The antibody Fv described here covers a broad surface of the bacterial antitoxin HicB: a helix bearing acidic and aromatic side chains, the neighbouring strands, and several loops. Nothing is measured in a lab: the structures are predicted, and each effect is judged from the computed interface.

Target: MIKYKGYIGHFTFDEKTNLFQGRVANTHDLITFQGKSVKETQQAFQDAIDEHLDWCKKYGKELQKPFSTGY

Starting design: VH: EVQLVESGGGLVQPGGSLKLSCAASGFFFYSFEMNWVRQAPGKGLEWVARIGDQANGSDTYYADSVKDRFTISRDDSKNTAYLQMNNLKTEDTAVYYCARKGYNVGPGLRYWGQGTLVTVSS VL: QTVVTQEPSLTVSPGGTVTLTCGSSTGAITDGHYVNWVQQKPGQAPRGLIGSTSRSTSGTPARFSGSLLGGKAALTLSGVQPEDEAEYYCLLHYSDSAVFGGGTKLTVL

Structure prediction before any mutation:
């Protein structure tokens, strides 16, 4: 798993698409990301979180704080 | 700083052709579906075409009004989407936008280019 | 041919609340549909507002919130500000296509 600004992401290699497929674990919104390499997938995770935070601020939506995953 | 920049618009006669480009930067282009949307002068928005991301085999979809005349394509090595428009009609006169969805699941069109004007006139 | 219908125009006072609706000719819009909203100010390119979910509901009201209302998609603007004056389009997504509504011109007086 990977972490950024309190958010937790998981990704796995998908042989069908030949891409890493990722999901943010601790948000209400379903946020996914993809990459051709581990490095690009980690950057896509960070970009997805930054975009989510920016959208919440811009439109007055309450920030969705990361949920505790219990561990 | 997601950026989408359309180009290739201009004046063309009915029956003519144009190819539009949408140059993308600030994100991993290969991971996003891309959409073309148009707006005739003084009118509302009309969805034109969609091309899927690499994971979806770059599948293409078209509005009925442009089917068989327009072709959407992408070149992921150039971070560019294209709209080939053939057999143009006066009703195709519009500003053409390309648009990208957000990372949130669902097809919302969050980011838009500035648009490129296509005028089909004798 | 699917037709997506919106109020042609609505007016709201600064600080007020207004709800825009979006209906489909093919039947009721449900939580199984993907609907998003796009804002366009005069002379500008459109920009996206709310994605396909109606889950922008929290204990603290969002200024722009999506919902379902009587078989229509709805966008509620709370605490409206003068810069919210714009044209608002809903976009209804299908697996092989998408259809915009006719747009609602929101005036803030």
């Amino acid at each position: 798993m990977i972490k950024y600004k309190g958010y937790i992401g998981h990704f796995t290699f998908d042989e069908k698409t030949n891409l890493f497929q990722g999901r943010v674990a601790n948000t209400h919104d379903l946020i996914t990301f993809q990459g051709k390499s581990v490095k690009e997938t980690q950057q896509a995770f960070q970009d997805a979180i930054d975009e989510h935070l920016d959208w919440c601020k811009k439109y007055g939506k309450e920030l969705q704080k990361p949920f505790s995953t219990g561990y | 700083e997601v950026q989408l920049v359309e180009s290739g618009g201009g004046l063309v006669q009915p029956g003519g052709s144009l190819k539009l480009s949408c140059a993308a930067s600030g994100f991993f282009f290969y991971s996003f579906e891309m959409n073309w949307v148009r707006q005739a002068p003084g009118k509302g928005l009309e969805w034109v075409a969609r091309i899927g991301d690499q994971a979806n085999g770059s599948d293409t979809y078209y509005a009925d009004s442009v089917k068989d005349r327009f072709t959407i394509s992408r070149d992921d090595s150039k971070n560019t989407a294209y709209l080939q428009m053939n057999n143009l009609k006066t009703e195709d006169t519009a500003v053409y936008y390309c648009a990208r969805k957000g990372y949130n699941v669902g097809p919302g069109l969050r980011y838009w280019g500035q648009g490129t004007l296509v005028t089909v006139s004798s | 041919q699917t037709v997506v219908t919106q109020e042609p125009s609505l007016t709201v006072s600064p600080g007020g609340t207004v709800t825009l609706t979006c209906g489909s000719s093919t039947g009721a819009i449900t939580d199984g549909h993907y609907v998003n909203w796009v804002q366009q100010k005069p002379g500008q390119a459109p920009r996206g507002l709310i994605g396909s979910t109606s889950r922008s509901t929290s204990g603290t009201p969002a200024r722009f919130s999506g919902s379902l209302l009587g078989g229509k998609a709805a966008l509620t603007l709370s605490g409206v500000q003068p810069e919210d004056e714009a044209e608002y389009y809903c976009l209804l997504h299908y697996s092989d296509s998408a259809v915009f509504g006719g747009g609602t011109k929101l005036t803030v007086l």

Numbering runs sequentially along each chain rather than following an antibody scheme. Each step is compared with the parent sequence, the best design so far.

Step 1. What does light-chain S58E do in CDR-L2?

Result: Predicted affinity is lower, and the edit is dropped. Serine lies at the edge of target E62, whereas glutamate only brushes target H28. Repulsion from the acidic E62 is a plausible cause.

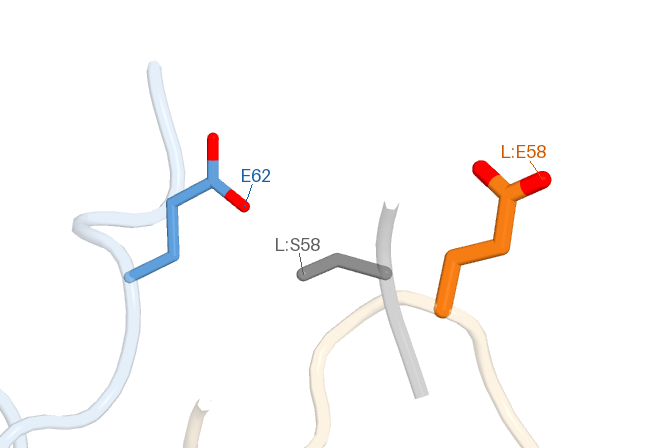
Light-chain S58E near target E62, with the old side chain gray, the new one orange and target residues blue. Dashes in these pictures mark polar contacts in a single prediction; the text goes by what most predictions agree on, which may be fewer bonds.

Step 2. How does heavy-chain Y30R fare in CDR-H1?

Result: It brings a large predicted loss, so the parent sequence stays. Tyrosine rests against target L19, G35 and K36, and hydrogen-bonds to E40 and the K36 backbone. The arginine variant cannot be placed reliably, which suggests that a flexible, charged side chain cannot replace this ring.

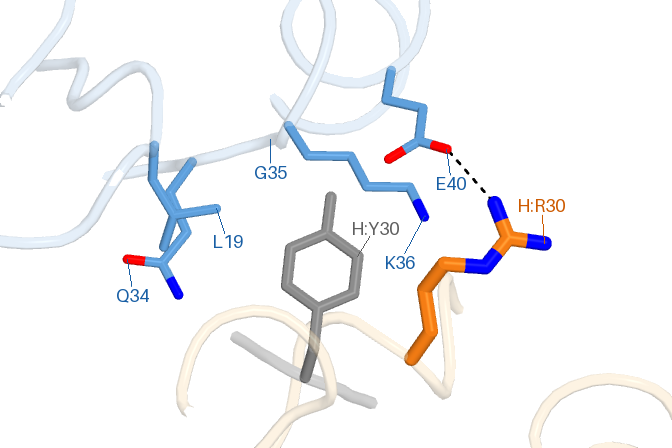
Heavy-chain Y30R with target L19, G35, K36 and E40.

Step 3. What follows from heavy-chain Y103D in CDR-H3?

Result: Computed binding goes down sharply, and tyrosine is retained. Its ring lies among target F33, D47, A48 and E51, while its backbone hydrogen-bonds to E51. With aspartate the binding pose is uncertain. The edit probably both empties this space and brings negative charge to an acidic patch.

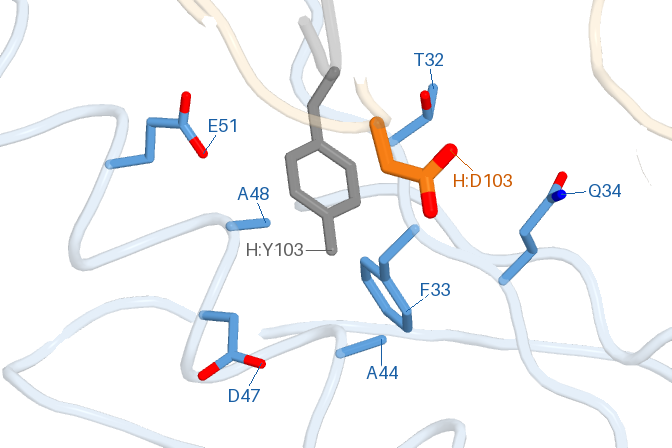
Heavy-chain Y103D with target F33, D47, A48 and E51.

Step 4. What happens with heavy-chain Q54L in CDR-H2?

Result: This is a predicted gain, and the edit joins the parent sequence. Glutamine only grazes target L19 and K36, while leucine settles against L19, a hydrophobic pairing that may explain the improvement. Elsewhere, heavy-chain N104 gains contact with target D29 and I31.

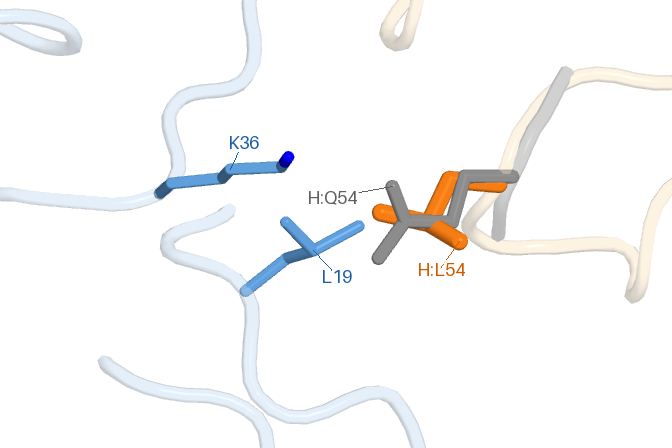
Heavy-chain Q54L beside target L19 and K36.

Step 5. How does the design respond to heavy-chain N104S in CDR-H3?

Result: Computed binding goes down, so asparagine stays. It hydrogen-bonds to target D29 and fits against D29 and I31. Serine makes only glancing contact with target L30 and I31, and seems too short to reach D29.

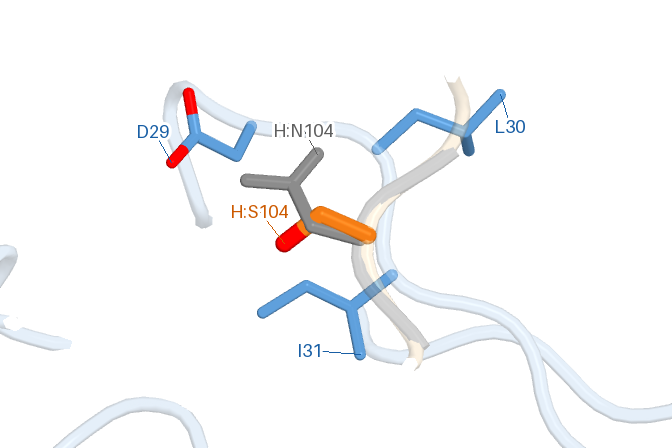
Heavy-chain N104S with target D29, L30 and I31.

Step 6. What is the effect of heavy-chain G102L in CDR-H3?

Result: Predicted affinity is much lower, and the edit is discarded. Glycine hardly meets target E51, yet the leucine variant has no dependable pose. Direct contacts do not explain this; the loop may need glycine's flexibility or lack room for a side chain.

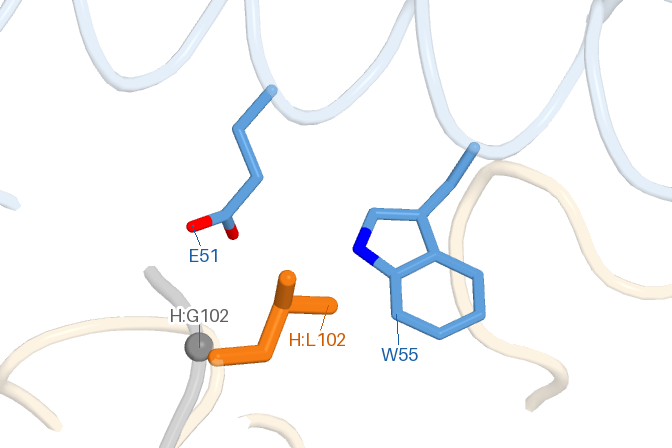
Heavy-chain G102L laid onto the parent sequence's pose, near target E51 and W55.

Step 7. What does heavy-chain Y30R do now that heavy-chain L54 is present?

Result: Again there is a large predicted loss, and tyrosine stays. Its contacts with target L19, G35, K36 and E40 are as in step 2, and the arginine variant again lacks a trustworthy pose. Leucine's contact with L19 apparently cannot compensate.

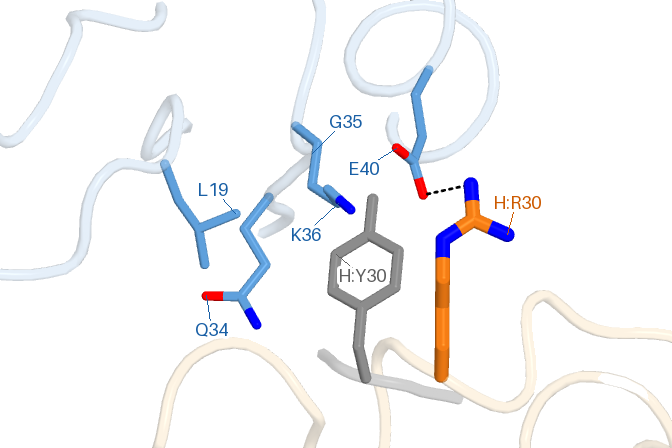
Heavy-chain Y30R among target L19, Q34, G35, K36 and E40.

Step 8. What about the opposite charge, heavy-chain Y30D?

Result: Computed binding goes down steeply, leaving the parent sequence unchanged. No reliable pose emerges. Aspartate probably cannot span from target L19 to E40 as tyrosine does, and with both charges disfavored, loss of the ring and its hydroxyl is the likeliest shared cause.

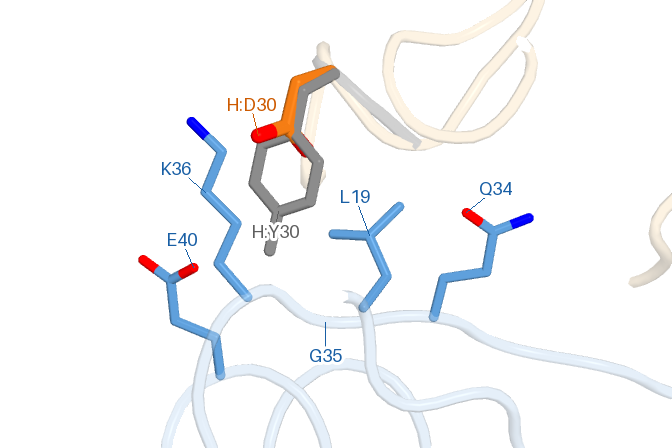
Heavy-chain Y30D laid onto the parent sequence's pose, with target L19, K36 and E40.

Step 9. Where does heavy-chain V105T in CDR-H3 lead?

Result: It leads to a predicted loss and is set aside. Like valine, threonine touches target L30 and keeps a backbone-to-backbone hydrogen bond with it. However, neighbouring heavy-chain N104 loses its hydrogen bond to target D29 and its packing against D29 and I31, so the cost of the polar side chain may be indirect.

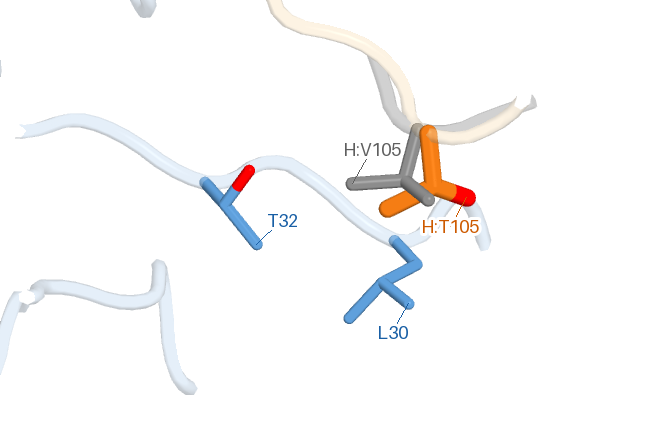
Heavy-chain V105T beside target L30 and T32.

Step 10. How does heavy-chain R100Y fare in CDR-H3?

Result: Predicted affinity is far lower, so arginine remains. It forms a salt bridge with target E51, which neutral tyrosine cannot do. That is a likely reason, although the variant's pose is too uncertain to show new contacts.

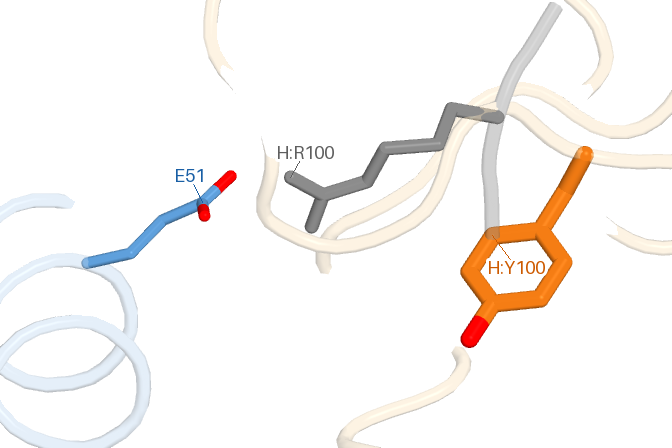
Heavy-chain R100Y near target E51.

Step 11. What comes of heavy-chain S31L in CDR-H1?

Result: A large predicted loss rules it out. Both side chains contact target Q34, but with leucine the binder shifts. Heavy-chain L54 leaves target L19, and hydrogen bonds disappear between heavy-chain N104 and target D29 and between the backbones of heavy-chain Y103 and target T32. The site appears too tight for leucine.

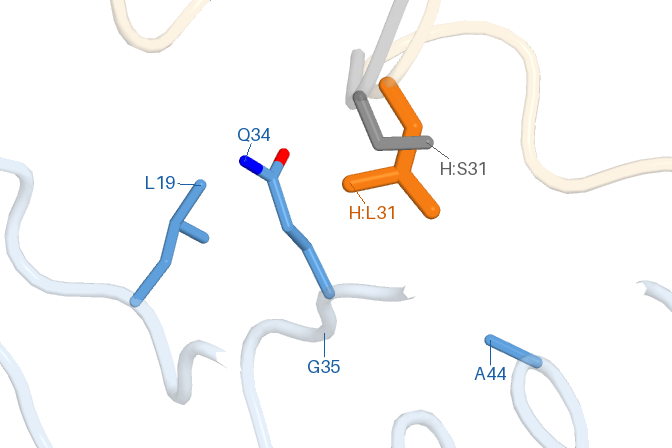
Heavy-chain S31L with target L19, Q34, G35 and A44.

Step 12. What does heavy-chain R110Y do in CDR-H3?

Result: Computed binding goes up, and the edit is carried forward. In the parent sequence, arginine leans on target W55. Tyrosine contacts both W55 and E51 and hydrogen-bonds to target D54, while heavy-chain N104 gains a hydrogen bond to target H52. A ring with a polar tip seems to suit this aromatic, acidic stretch.

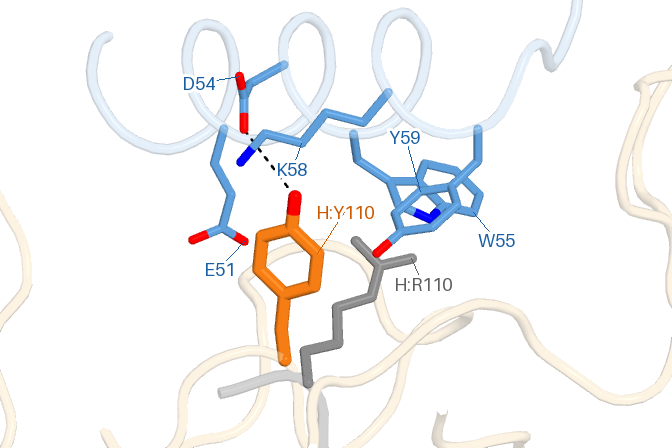
Heavy-chain R110Y with target E51, D54, W55 and Y59.

Step 13. What happens with heavy-chain P107M in CDR-H3?

Result: Predicted affinity is higher, and methionine enters the parent sequence. Proline touches target W55; the longer methionine also reaches E51. Heavy-chain Y110 trades target E51 for Y59, light-chain I50 meets Y59, and light-chain S58 meets target E62. This packing apparently outweighs the hydrogen bonds lost from heavy-chain Y103 to target T32 and from light-chain R47 to target Y59.

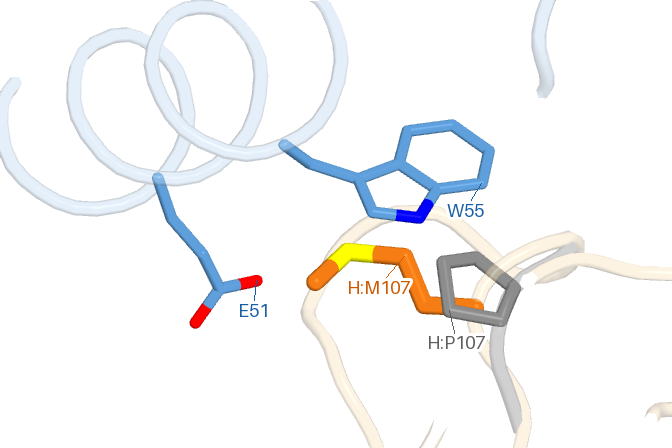
Heavy-chain P107M beside target E51 and W55.

Step 14. What is the effect of heavy-chain F28Y in CDR-H1?

Result: Computed binding is about level, so phenylalanine stays. Both rings lie against target E40 and Q43, though tyrosine gives up A44. Small changes elsewhere may balance out: heavy-chain Y103 regains its backbone bond to target T32, for example, while light-chain I50 leaves target Y59.

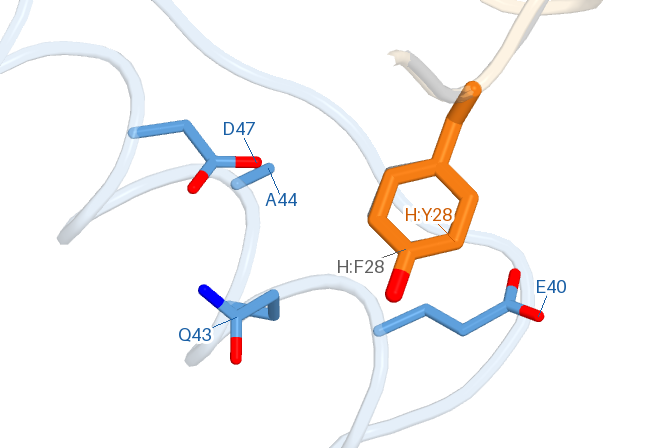
Heavy-chain F28Y with target E40, Q43, A44 and D47.

Step 15. How does the design respond to heavy-chain N104I in CDR-H3?

Result: The edit gives a predicted loss and is dropped. Isoleucine contacts target I31 and H52 but cannot form asparagine's hydrogen bonds to D29 and H52. Other contacts rearrange, with heavy-chain Y110 and light-chain I50 both leaving target Y59. Together with step 5, this suggests that the position needs both reach and polarity.

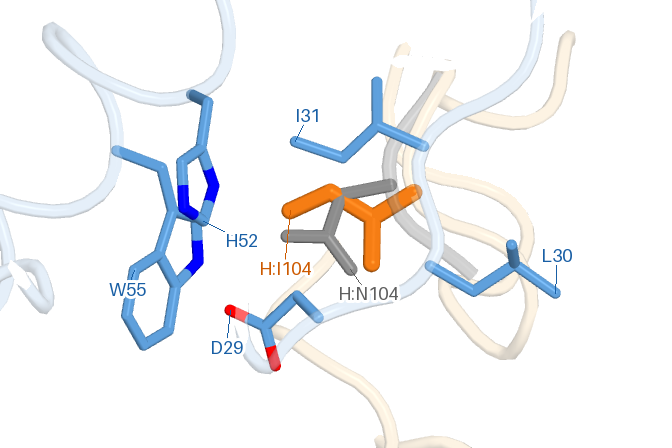
Heavy-chain N104I with target D29, I31 and H52.

The best design overall comes from step 13 and carries heavy-chain Q54L, R110Y and P107M. Its predicted affinity is far higher than that of the start, and its interface is modelled with confidence.

Final design: VH: EVQLVESGGGLVQPGGSLKLSCAASGFFFYSFEMNWVRQAPGKGLEWVARIGDLANGSDTYYADSVKDRFTISRDDSKNTAYLQMNNLKTEDTAVYYCARKGYNVGMGLYYWGQGTLVTVSS VL: QTVVTQEPSLTVSPGGTVTLTCGSSTGAITDGHYVNWVQQKPGQAPRGLIGSTSRSTSGTPARFSGSLLGGKAALTLSGVQPEDEAEYYCLLHYSDSAVFGGGTKLTVL

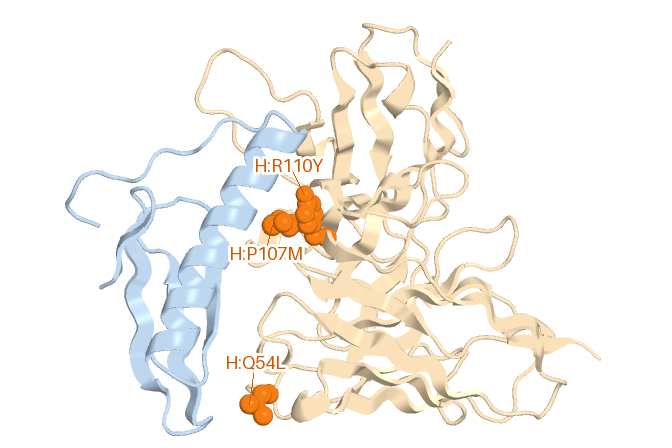
The whole final complex, with the target pale blue, the binder pale orange and side chains that differ from the start as orange spheres.

What, then, does HicB want from a binder? Along its helix, the predictions favor a positive charge at heavy-chain R100 facing target E51, the ring of heavy-chain Y103 between helix and strand, and the broad side chains of heavy-chain M107 and Y110 against target W55. Heavy-chain position 28 accepts phenylalanine or tyrosine. Light-chain framework residues surround target Y59, though no edit tests them.

Over the strands and loops, the predictions favor tyrosine at heavy-chain position 30, hydrophobic leucine at 54, hydrogen-bonding asparagine at 104 and nonpolar valine at 105. They disfavor charged replacements for heavy-chain Y30 or Y103, bulk at heavy-chain S31 or G102, loss of the salt bridge to target E51, and an acidic side chain at light-chain position 58, near target E62.